# Reading an antibody interface with a Bowmanella DUF6795 protein

A glutamate on one strand of the target, a DUF6795 domain-containing protein from Bowmanella, meets side chains from two of the starting antibody's heavy-chain loops at once. The binder is an Fv, the paired heavy and light variable domains. All structures here are computed, and every effect on binding is a prediction rather than a measurement.

Target sequence: MGLFSKSMFTEVEGVVLLNGEPVEGAEVISSYDWSAKDEKKSKTVTTDKNGRFFFEEWKSQSILSLVFPMQPVISQKIIIRFKGEEYTAWRNIKNTYGTGDEVGKAPIRIECDLESEFKEQIEGGYYGICKIAD

Starting Fv: VH: EVQLVQSGAEVKKPGESLKISCKGSGYSSSILRISWVRQMPGKGLEWMGFIRLSSGRTNYAPSFQGQVTISADKSISTAYLQWSSLKASDTAMYYCARLLRNEEVVLLDSWGQGTLVTVSS VL: DIQMTQSPSSLSASVGDRVTITCRASQSISYRLAWYQQKPGKAPKLLIYAASSLQSGVPSRFSGSGSGTDFTLTISSLQPEDFATYYCQQNKGNQFTFGQGTKVEIK

The predicted pose of the binder on its target:
Amino acid sequence: MGLFSKSMFTEVEGVVLLNGEPVEGAEVISSYDWSAKDEKKSKTVTTDKNGRFFFEEWKSQSILSLVFPMQPVISQKIIIRFKGEEYTAWRNIKNTYGTGDEVGKAPIRIECDLESEFKEQIEGGYYGICKIAD
Amino acid sequence: EVQLVQSGAEVKKPGESLKISCKGSGYSSSILRISWVRQMPGKGLEWMGFIRLSSGRTNYAPSFQGQVTISADKSISTAYLQWSSLKASDTAMYYCARLLRNEEVVLLDSWGQGTLVTVSS
Amino acid sequence: DIQMTQSPSSLSASVGDRVTITCRASQSISYRLAWYQQKPGKAPKLLIYAASSLQSGVPSRFSGSGSGTDFTLTISSLQPEDFATYYCQQNKGNQFTFGQGTKVEIK
């Protein structure tokens, strides 16, 4: 019998660009912080020759959550590091446990041009430099 | 460690053109954006604008838009500040600085030594 | 355009004094503020970014605080090398504005 699984961060497919050109070798750090459970995880990947990166879905399980309801307040962050700079690709608070709930689909597909401004991404309801891609 | 080396001091007459340079160097470093800052004699710092070396795109402070030209040659990590016709009021120290992004904020973390431009009849 | 007003324009202090310099933005800039030190004839030097984060290599006697519109730079115990002009700078959006500067002189 398994534990009840909750989505902390839906699967992400992304690309890092500099003025429209793929950036190979950029570090990309995905993380979440589920404060109600004091649970934090992070993973670092490196962009490939086409500037692409991928994070599998983060899931969490807790037997205690079956007994004591835990509020879904999950801080999500993706940071891109390149040439001594840090860029916020994604900053969001996930208030649900469902896969794909962040932007209404899975995987989350984002395009991150390092020349882009940090701002609220209205289409996706998160902050960062990355746009939703189809 | 990033270092920015600027071209030497200039003495000019009104109406002359001028192009000064800011060259980035440093071990293993790459510079993505360079900002220019003016300091008139006895006055404070004035941000003029910055350039993205990868695209050549610029952002100017409103008071400097159309008054100067910021350009770059990314192949040699160099930014330029240029006047088509100098005025006596352009007499100032001109600094370049690396515009570094740290998450949601930007900062001028490495500065050139300055280029003194003197414009007098 | 966002205006940055520093206070005071100048001050006199002795070695060992606690020095406080303020900076006010004409509209909220959140925490997007930096502090710079400039000595005569020298390029400015970054001290504090993101309102309160200390730049690498800067002595811990320097600290920054504030958010929104009101910001403070504090030197807890003034040293001989700290006599300089200090500038705040907002960096909201792609527009950057310096305050007019605060000159810290020996008393």
């Amino acid at each position: 019998m398994g534990l009840f699984s909750k989505s902390m961060f839906t699967e992400v497919e992304g690309v890092v660009l500099l003025n429209g050109e793929p950036v190979e070798g950029a570090e990309v750090i995905s993380s979440y912080d589920w404060s109600a459970k004091d649970e934090k995880k992070s993973k670092t990947v490196t962009t490939d020759k086409n500037g692409r990166f991928f994070f599998e879905e983060w899931k969490s399980q807790s037997i205690l959550s079956l007994v004591f309801p835990m509020q879904p307040v999950i801080s999500q962050k993706i940071i891109i590091r390149f040439k001594g700079e840090e860029y916020t690709a994604w900053r969001n608070i996930k208030n649900t446990y469902g896969t794909g709930d962040e932007v209404g689909k899975a995987p989350i597909r984002i395009e991150c041009d390092l020349e882009s401004e940090f701002k609220e991404q209205i289409e996706g309801g998160y902050y960062g430099i990355c746009k939703i891609a189809d | 460690e990033v270092q920015l080396v600027q071209s030497g001091a200039e003495v000019k007459k009104p109406g002359e053109s001028l192009k000064i340079s800011c060259k980035g160097s440093g071990y293993s470093s790459s510079i993505l954006r360079i900002s220019w800052v003016r300091q008139m004699p006895g006055k404070g710092l004035e941000w003029m604008g910055f350039i993205r070396l990868s695209s050549g795109r610029t952002n100017y402070a409103p008071s400097f838009q159309g008054q100067v030209t910021i350009s770059a040659d990314k192949s040699i990590s160099t930014a330029y500040l240029q006047w088509s016709s100098l005025k006596a009021s352009d007499t100032a120290m001109y600094y370049c600085a690396r515009l570094l992004r740290n998450e949601e904020v930007v900062l001028l973390d490495s500065w050139g030594q300055g280029t003194l431009v003197t414009v007098s009849s | 355009d966002i205006q940055m007003t520093q206070s005071p324009s100048s001050l006199s202090a002795s070695v060992g004094d606690r020095v406080t310099i303020t900076c006010r933005a004409s509209q909220s800039i959140s925490y997007r503020l930096a502090w710079y030190q400039q000595k005569p004839g020298k390029a400015p030097k970054l001290l504090i970014y993101a309102a309160s984060s200390l730049q690498s290599g800067v002595p811990s006697r320097f600290s920054g605080s504030g958010s929104g519109t009101d910001f403070t730079l504090t030197i807890s115990s003034l040293q001989p090398e700290d006599f300089a002009t200090y500038y705040c700078q907002q960096n909201k959006g792609n527009q950057f504005t310096f305050g007019q500067g605060t000159k810290v002189e020996i008393k």

Numbering is sequential along each chain, with no antibody scheme. Binder residues are labelled heavy or light.

That glutamate is target E85, which pairs with heavy R33 and lies against heavy L100. CDR-H3 runs along target E85, E86 and Y87, while CDR-H2 meets the loops bearing target N19 and E115. Each trial is compared with the parent sequence, the best design up to that point.

## Trial 1: heavy R57L and heavy R101F

Together, these swaps are predicted to be damaging. Heavy R57 hydrogen-bonds to target N19 and forms a salt bridge with E115, and leucine can do neither. Heavy R101 uses its backbone to bond with target E85 and E86, and rests against Y87. The variant cannot be placed reliably, and neither swap can be blamed alone. Both are dropped.

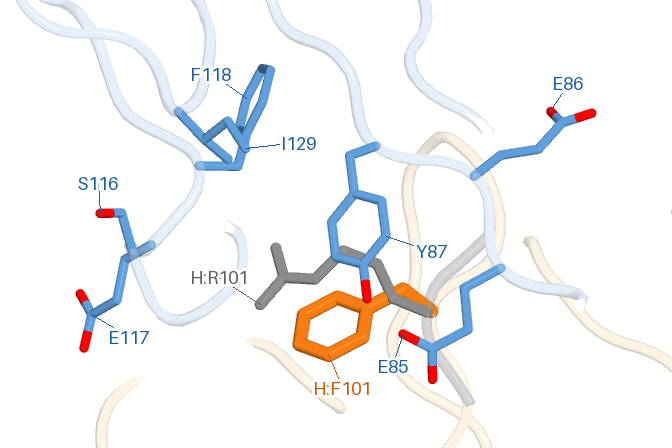
Heavy R101F, laid onto the parent's pose near target E85, E86 and Y87, with the old side chain gray, the new one orange and target residues blue. Here and below, any dashes link polar atoms that lie close in one sampled model; only those that persist from model to model count as bonds in the text.

## Trial 2: heavy L100F

Predicted affinity decreases, and the leucine stays. Heavy L100, in CDR-H3, sits against target E85. With phenylalanine there, no dependable pose emerges. A larger, rigid ring may fit poorly beside the glutamate, though there are no new contacts to confirm this.

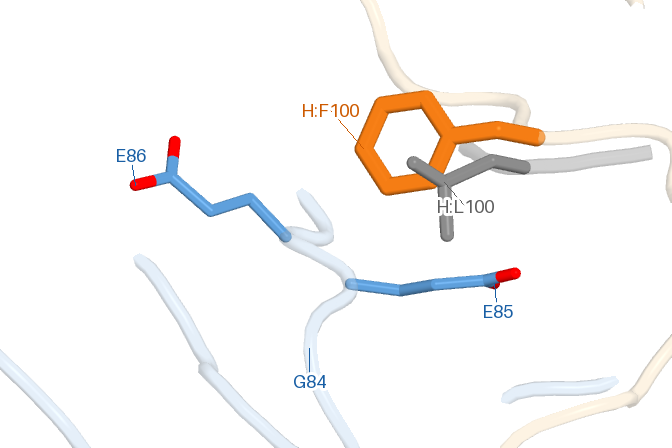
Heavy L100F beside target G84, E85 and E86.

## Trial 3: heavy R101H

This swap is predicted to be advantageous and enters the parent sequence. Histidine keeps the backbone bonds to target E85 and E86 and the contact with Y87, and now also nestles against E85. Elsewhere, heavy R33 gains a hydrogen bond to target Y87, heavy R52 bonds to the backbone of E115, and light R32 reaches F118. A compact polar ring may let the neighbouring loops settle more closely.

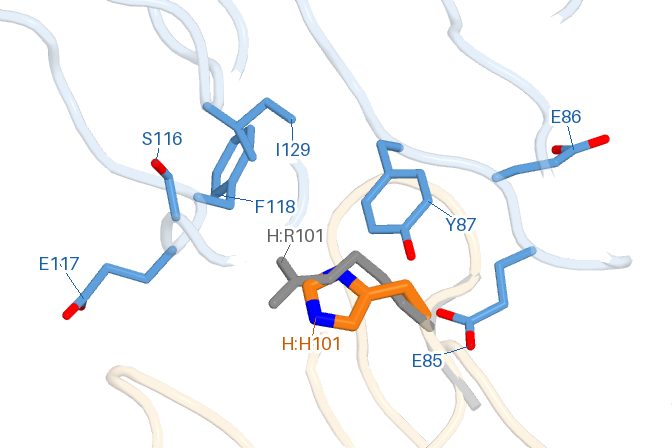
Heavy R101H with target E85, E86, Y87 and F118.

## Trial 4: heavy R33I and light R32Y

The modelled interface deteriorates sharply, so the pair is discarded. Heavy R33, in CDR-H1, supplies a salt bridge to target E85 and a hydrogen bond to Y87, both impossible for an isoleucine side chain. Light R32, in CDR-L1, leans on target F118. The variant's placement is uncertain. Losing the salt bridge is a plausible cause, but this trial alone cannot separate the swaps.

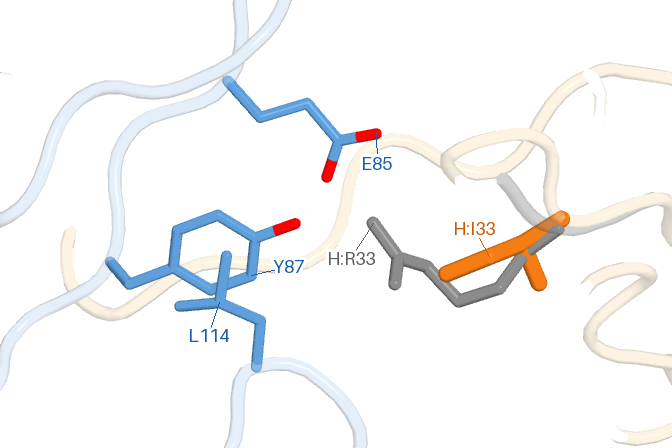
Heavy R33I, laid onto the parent's pose near target E85, Y87 and L114.

## Trial 5: heavy H101M

Methionine is predicted to be very harmful and is not kept. Heavy H101 fits against target E85 and Y87 while its backbone bonds to the strand, whereas the variant has no trustworthy pose. Methionine offers the same backbone groups, so the side chain evidently matters, perhaps through histidine's flat shape or polarity.

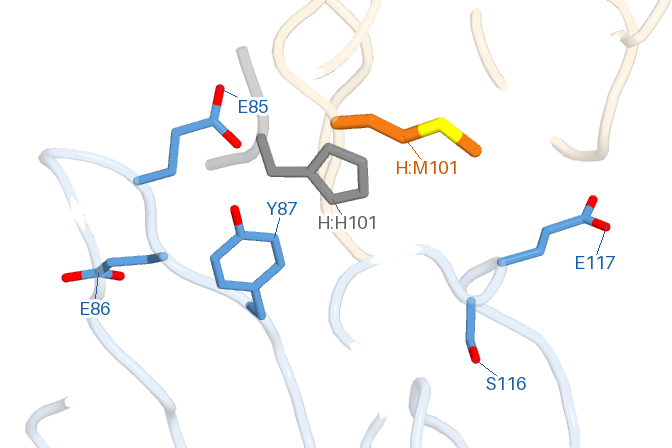
Heavy H101M near target E85, E86 and Y87.

## Trial 6: light R32Y

Predicted affinity increases, and the tyrosine is carried forward. The contacts do not explain the gain: light Y32 only grazes target F118, and heavy R57 loses its hydrogen bond to N19. Removing a positive charge near target R91 might help. Since this swap is favourable alone, heavy R33I becomes the likely cause of the loss in trial 4.

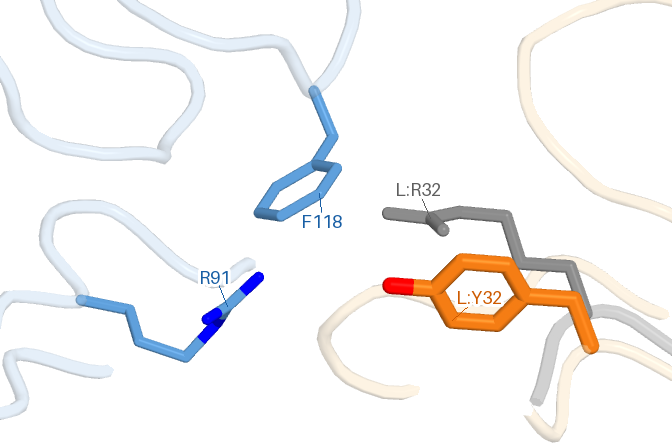
Light R32Y near target R91 and F118.

## Trial 7: heavy E104W and light N94Y

This combination is predicted to be severely damaging, and the parent sequence stands. Heavy E104 forms a salt bridge with target R91 and lies against T88 and F118. Light N94, in CDR-L3, hydrogen-bonds to target E117. With bulky aromatics in both places, no reliable pose is found. Lost polar pairing or crowding at either position could be responsible.

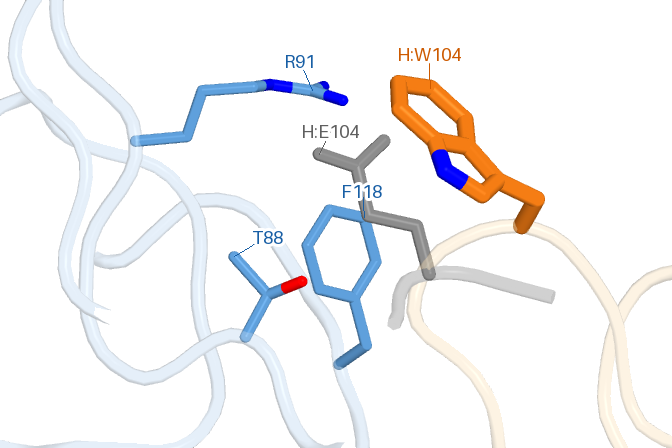
Heavy E104W with target T88, R91 and F118.

## Trial 8: heavy L100F

On the updated parent sequence, this swap is again predicted to be harmful and is set aside. This time there is a pose, with phenylalanine against target E85 just as leucine was. Heavy I31 gains contact with target L18 and F82, and heavy S54 bonds to E115, but heavy S30 leaves K83. The ring may nudge the adjacent loops, and the added contacts bring no net benefit.

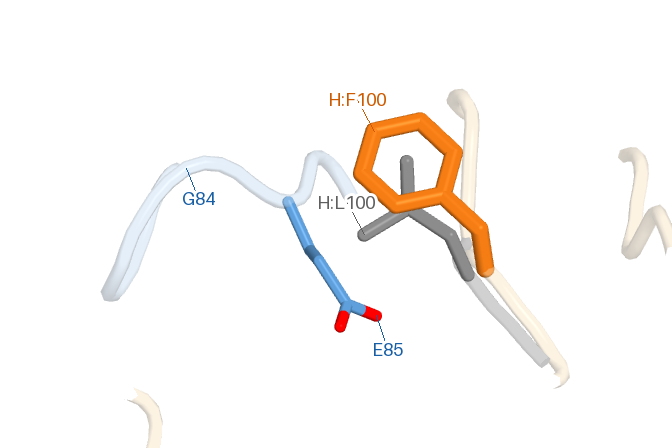
Heavy L100F next to target G84 and E85.

## Trial 9: heavy H101M

With light Y32 now present, predicted affinity again decreases steeply. Histidine's contacts with target E85, E86 and Y87 give way to a complex that cannot be modelled with confidence. The same result in two backgrounds suggests that a flexible, nonpolar side chain is a poor substitute here. Heavy H101 stays.

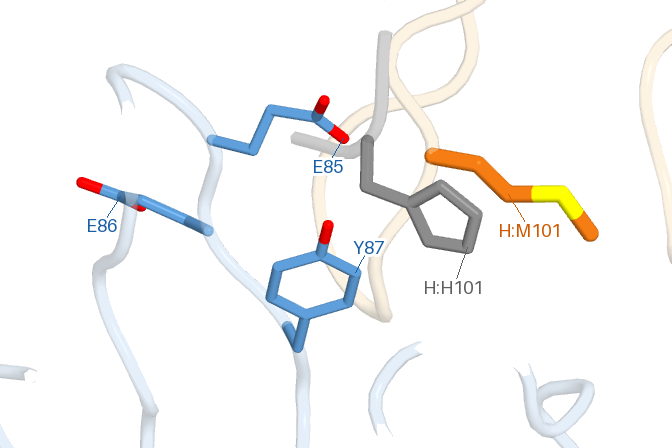
Heavy H101M, laid onto the parent's pose beside target E85, E86 and Y87.

## Trial 10: heavy E104D and light S53T

The modelled interface improves, and both swaps join the parent sequence. Aspartate, one methylene shorter than glutamate, keeps the salt bridge to target R91 and the contact with F118, but no longer rests on T88 or R91. A shorter acid may hold the charge pair with less freedom of movement. Light residue 53, in CDR-L2, has no consistent target contact before or after. It could act indirectly, however, so neither swap earns the credit alone.

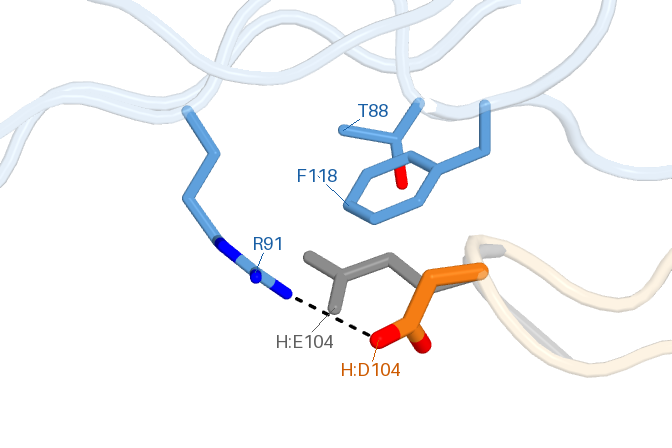
Heavy E104D with target T88, R91 and F118.

## Trial 11: heavy E103L

Leucine is predicted to be highly damaging and is rejected. Heavy E103 forms a salt bridge with target K77, touches I79 and makes a backbone hydrogen bond with E86, despite lying near that residue's negative charge. Leucine instead sits against target E86 and Y87, and the binder shifts. Heavy R33 gives up target E85 and Y87 for the backbone of E115 and S116, while heavy S30 loses K83 and heavy I31 meets Y87. The acid probably helps keep the whole interface aligned, which outweighs any nearby repulsion.

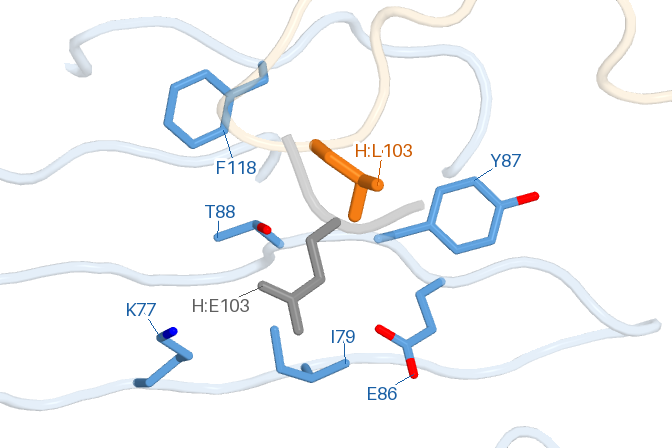
Heavy E103L with target K77, I79, E86 and Y87.

## Trial 12: light Y31W

Predicted affinity decreases, so the tyrosine remains. Light Y31, in CDR-L1, only brushes target R91, and tryptophan makes no lasting contact at all. Light N94 also stops resting against target E117. The larger ring may disturb how the light chain sits at this edge of the site.

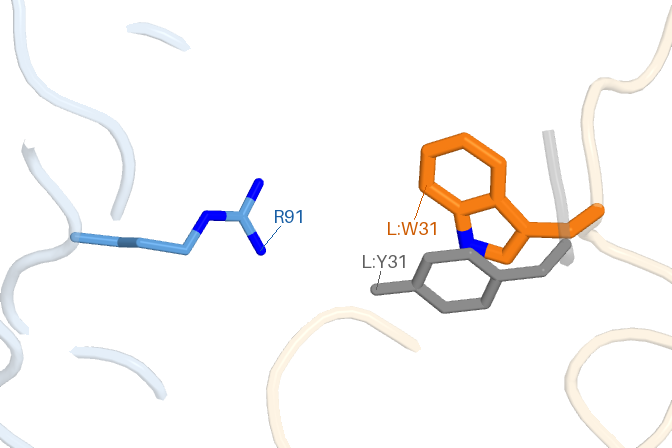
Light Y31W near target R91.

## Trial 13: heavy R52Y

This swap is predicted to be harmful and is not adopted. Like the arginine in CDR-H2, tyrosine lies against target E115 and hydrogen-bonds to its backbone. Heavy H101 gains a bond to the backbone of target E86, while heavy R33 loses one to the backbone of L114. With contacts so similar, the cost may come from removing a positive charge beside an acidic loop.

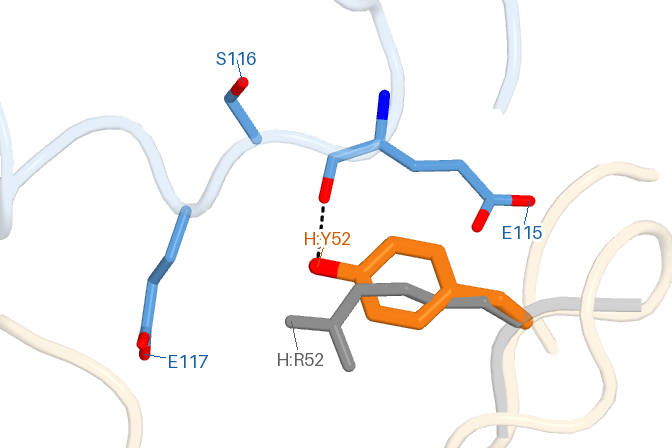
Heavy R52Y by target E115, S116 and E117.

## Trial 14: heavy N102T

The modelled interface deteriorates, and the asparagine is retained. Both residues make only glancing contact with target E86, so the contacts offer no explanation. Threonine branches close to the backbone and might alter CDR-H3 between heavy H101 and E103, both of which bond to the target strand.

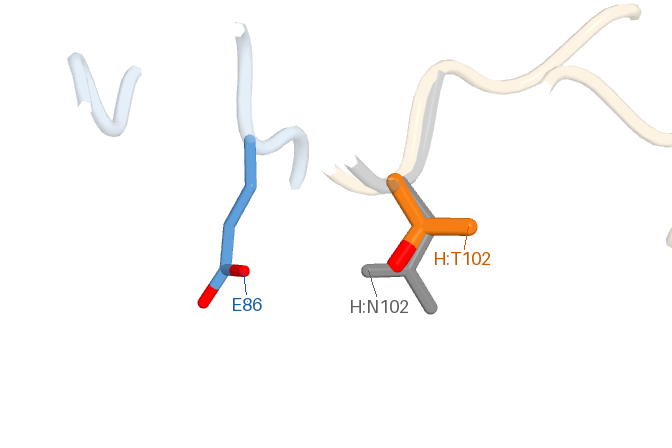
Heavy N102T near target E86.

## What the predictions favor

The best design comes from trial 10 and carries heavy R101H, heavy E104D, light R32Y and light S53T. It is predicted to bind far better than the start, although confidence in its interface is only moderate.

Final Fv: VH: EVQLVQSGAEVKKPGESLKISCKGSGYSSSILRISWVRQMPGKGLEWMGFIRLSSGRTNYAPSFQGQVTISADKSISTAYLQWSSLKASDTAMYYCARLLHNEDVVLLDSWGQGTLVTVSS VL: DIQMTQSPSSLSASVGDRVTITCRASQSISYYLAWYQQKPGKAPKLLIYAASTLQSGVPSRFSGSGSGTDFTLTISSLQPEDFATYYCQQNKGNQFTFGQGTKVEIK

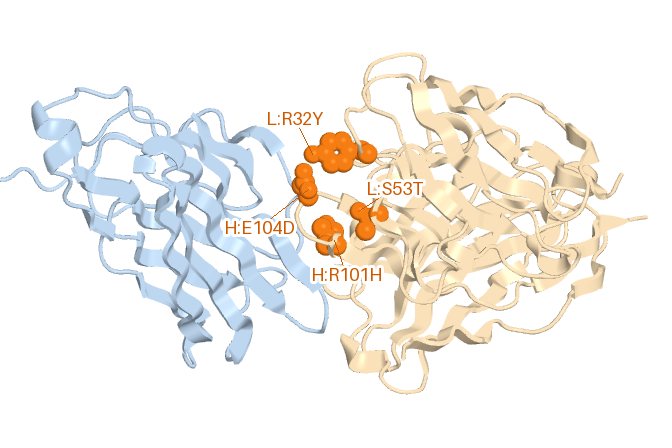
The whole final complex, with the target pale blue, the binder pale orange and side chains that differ from the start as orange spheres.

The predictions favor a CDR-H3 that hydrogen-bonds through its backbone to target E85 and E86. Along it, they prefer leucine to phenylalanine at heavy 100, histidine to arginine or methionine at heavy 101, and asparagine to threonine at heavy 102.

Complementary charges surround this core. Heavy R33 pairs with target E85, heavy E103 with K77, and heavy D104 with R91, while heavy R52 and R57 attend E115. The evidence is most direct for heavy 103 and 52, which were changed alone. On the light chain, tyrosine is favored at 31 and 32 despite scant contact, and N94 supplies a hydrogen bond to target E117.

The main things to avoid are trading these charged partners for hydrophobic side chains and adding aromatic bulk at heavy 100 or light 31. In these models, the target favors matched charges and a close fit along its strand.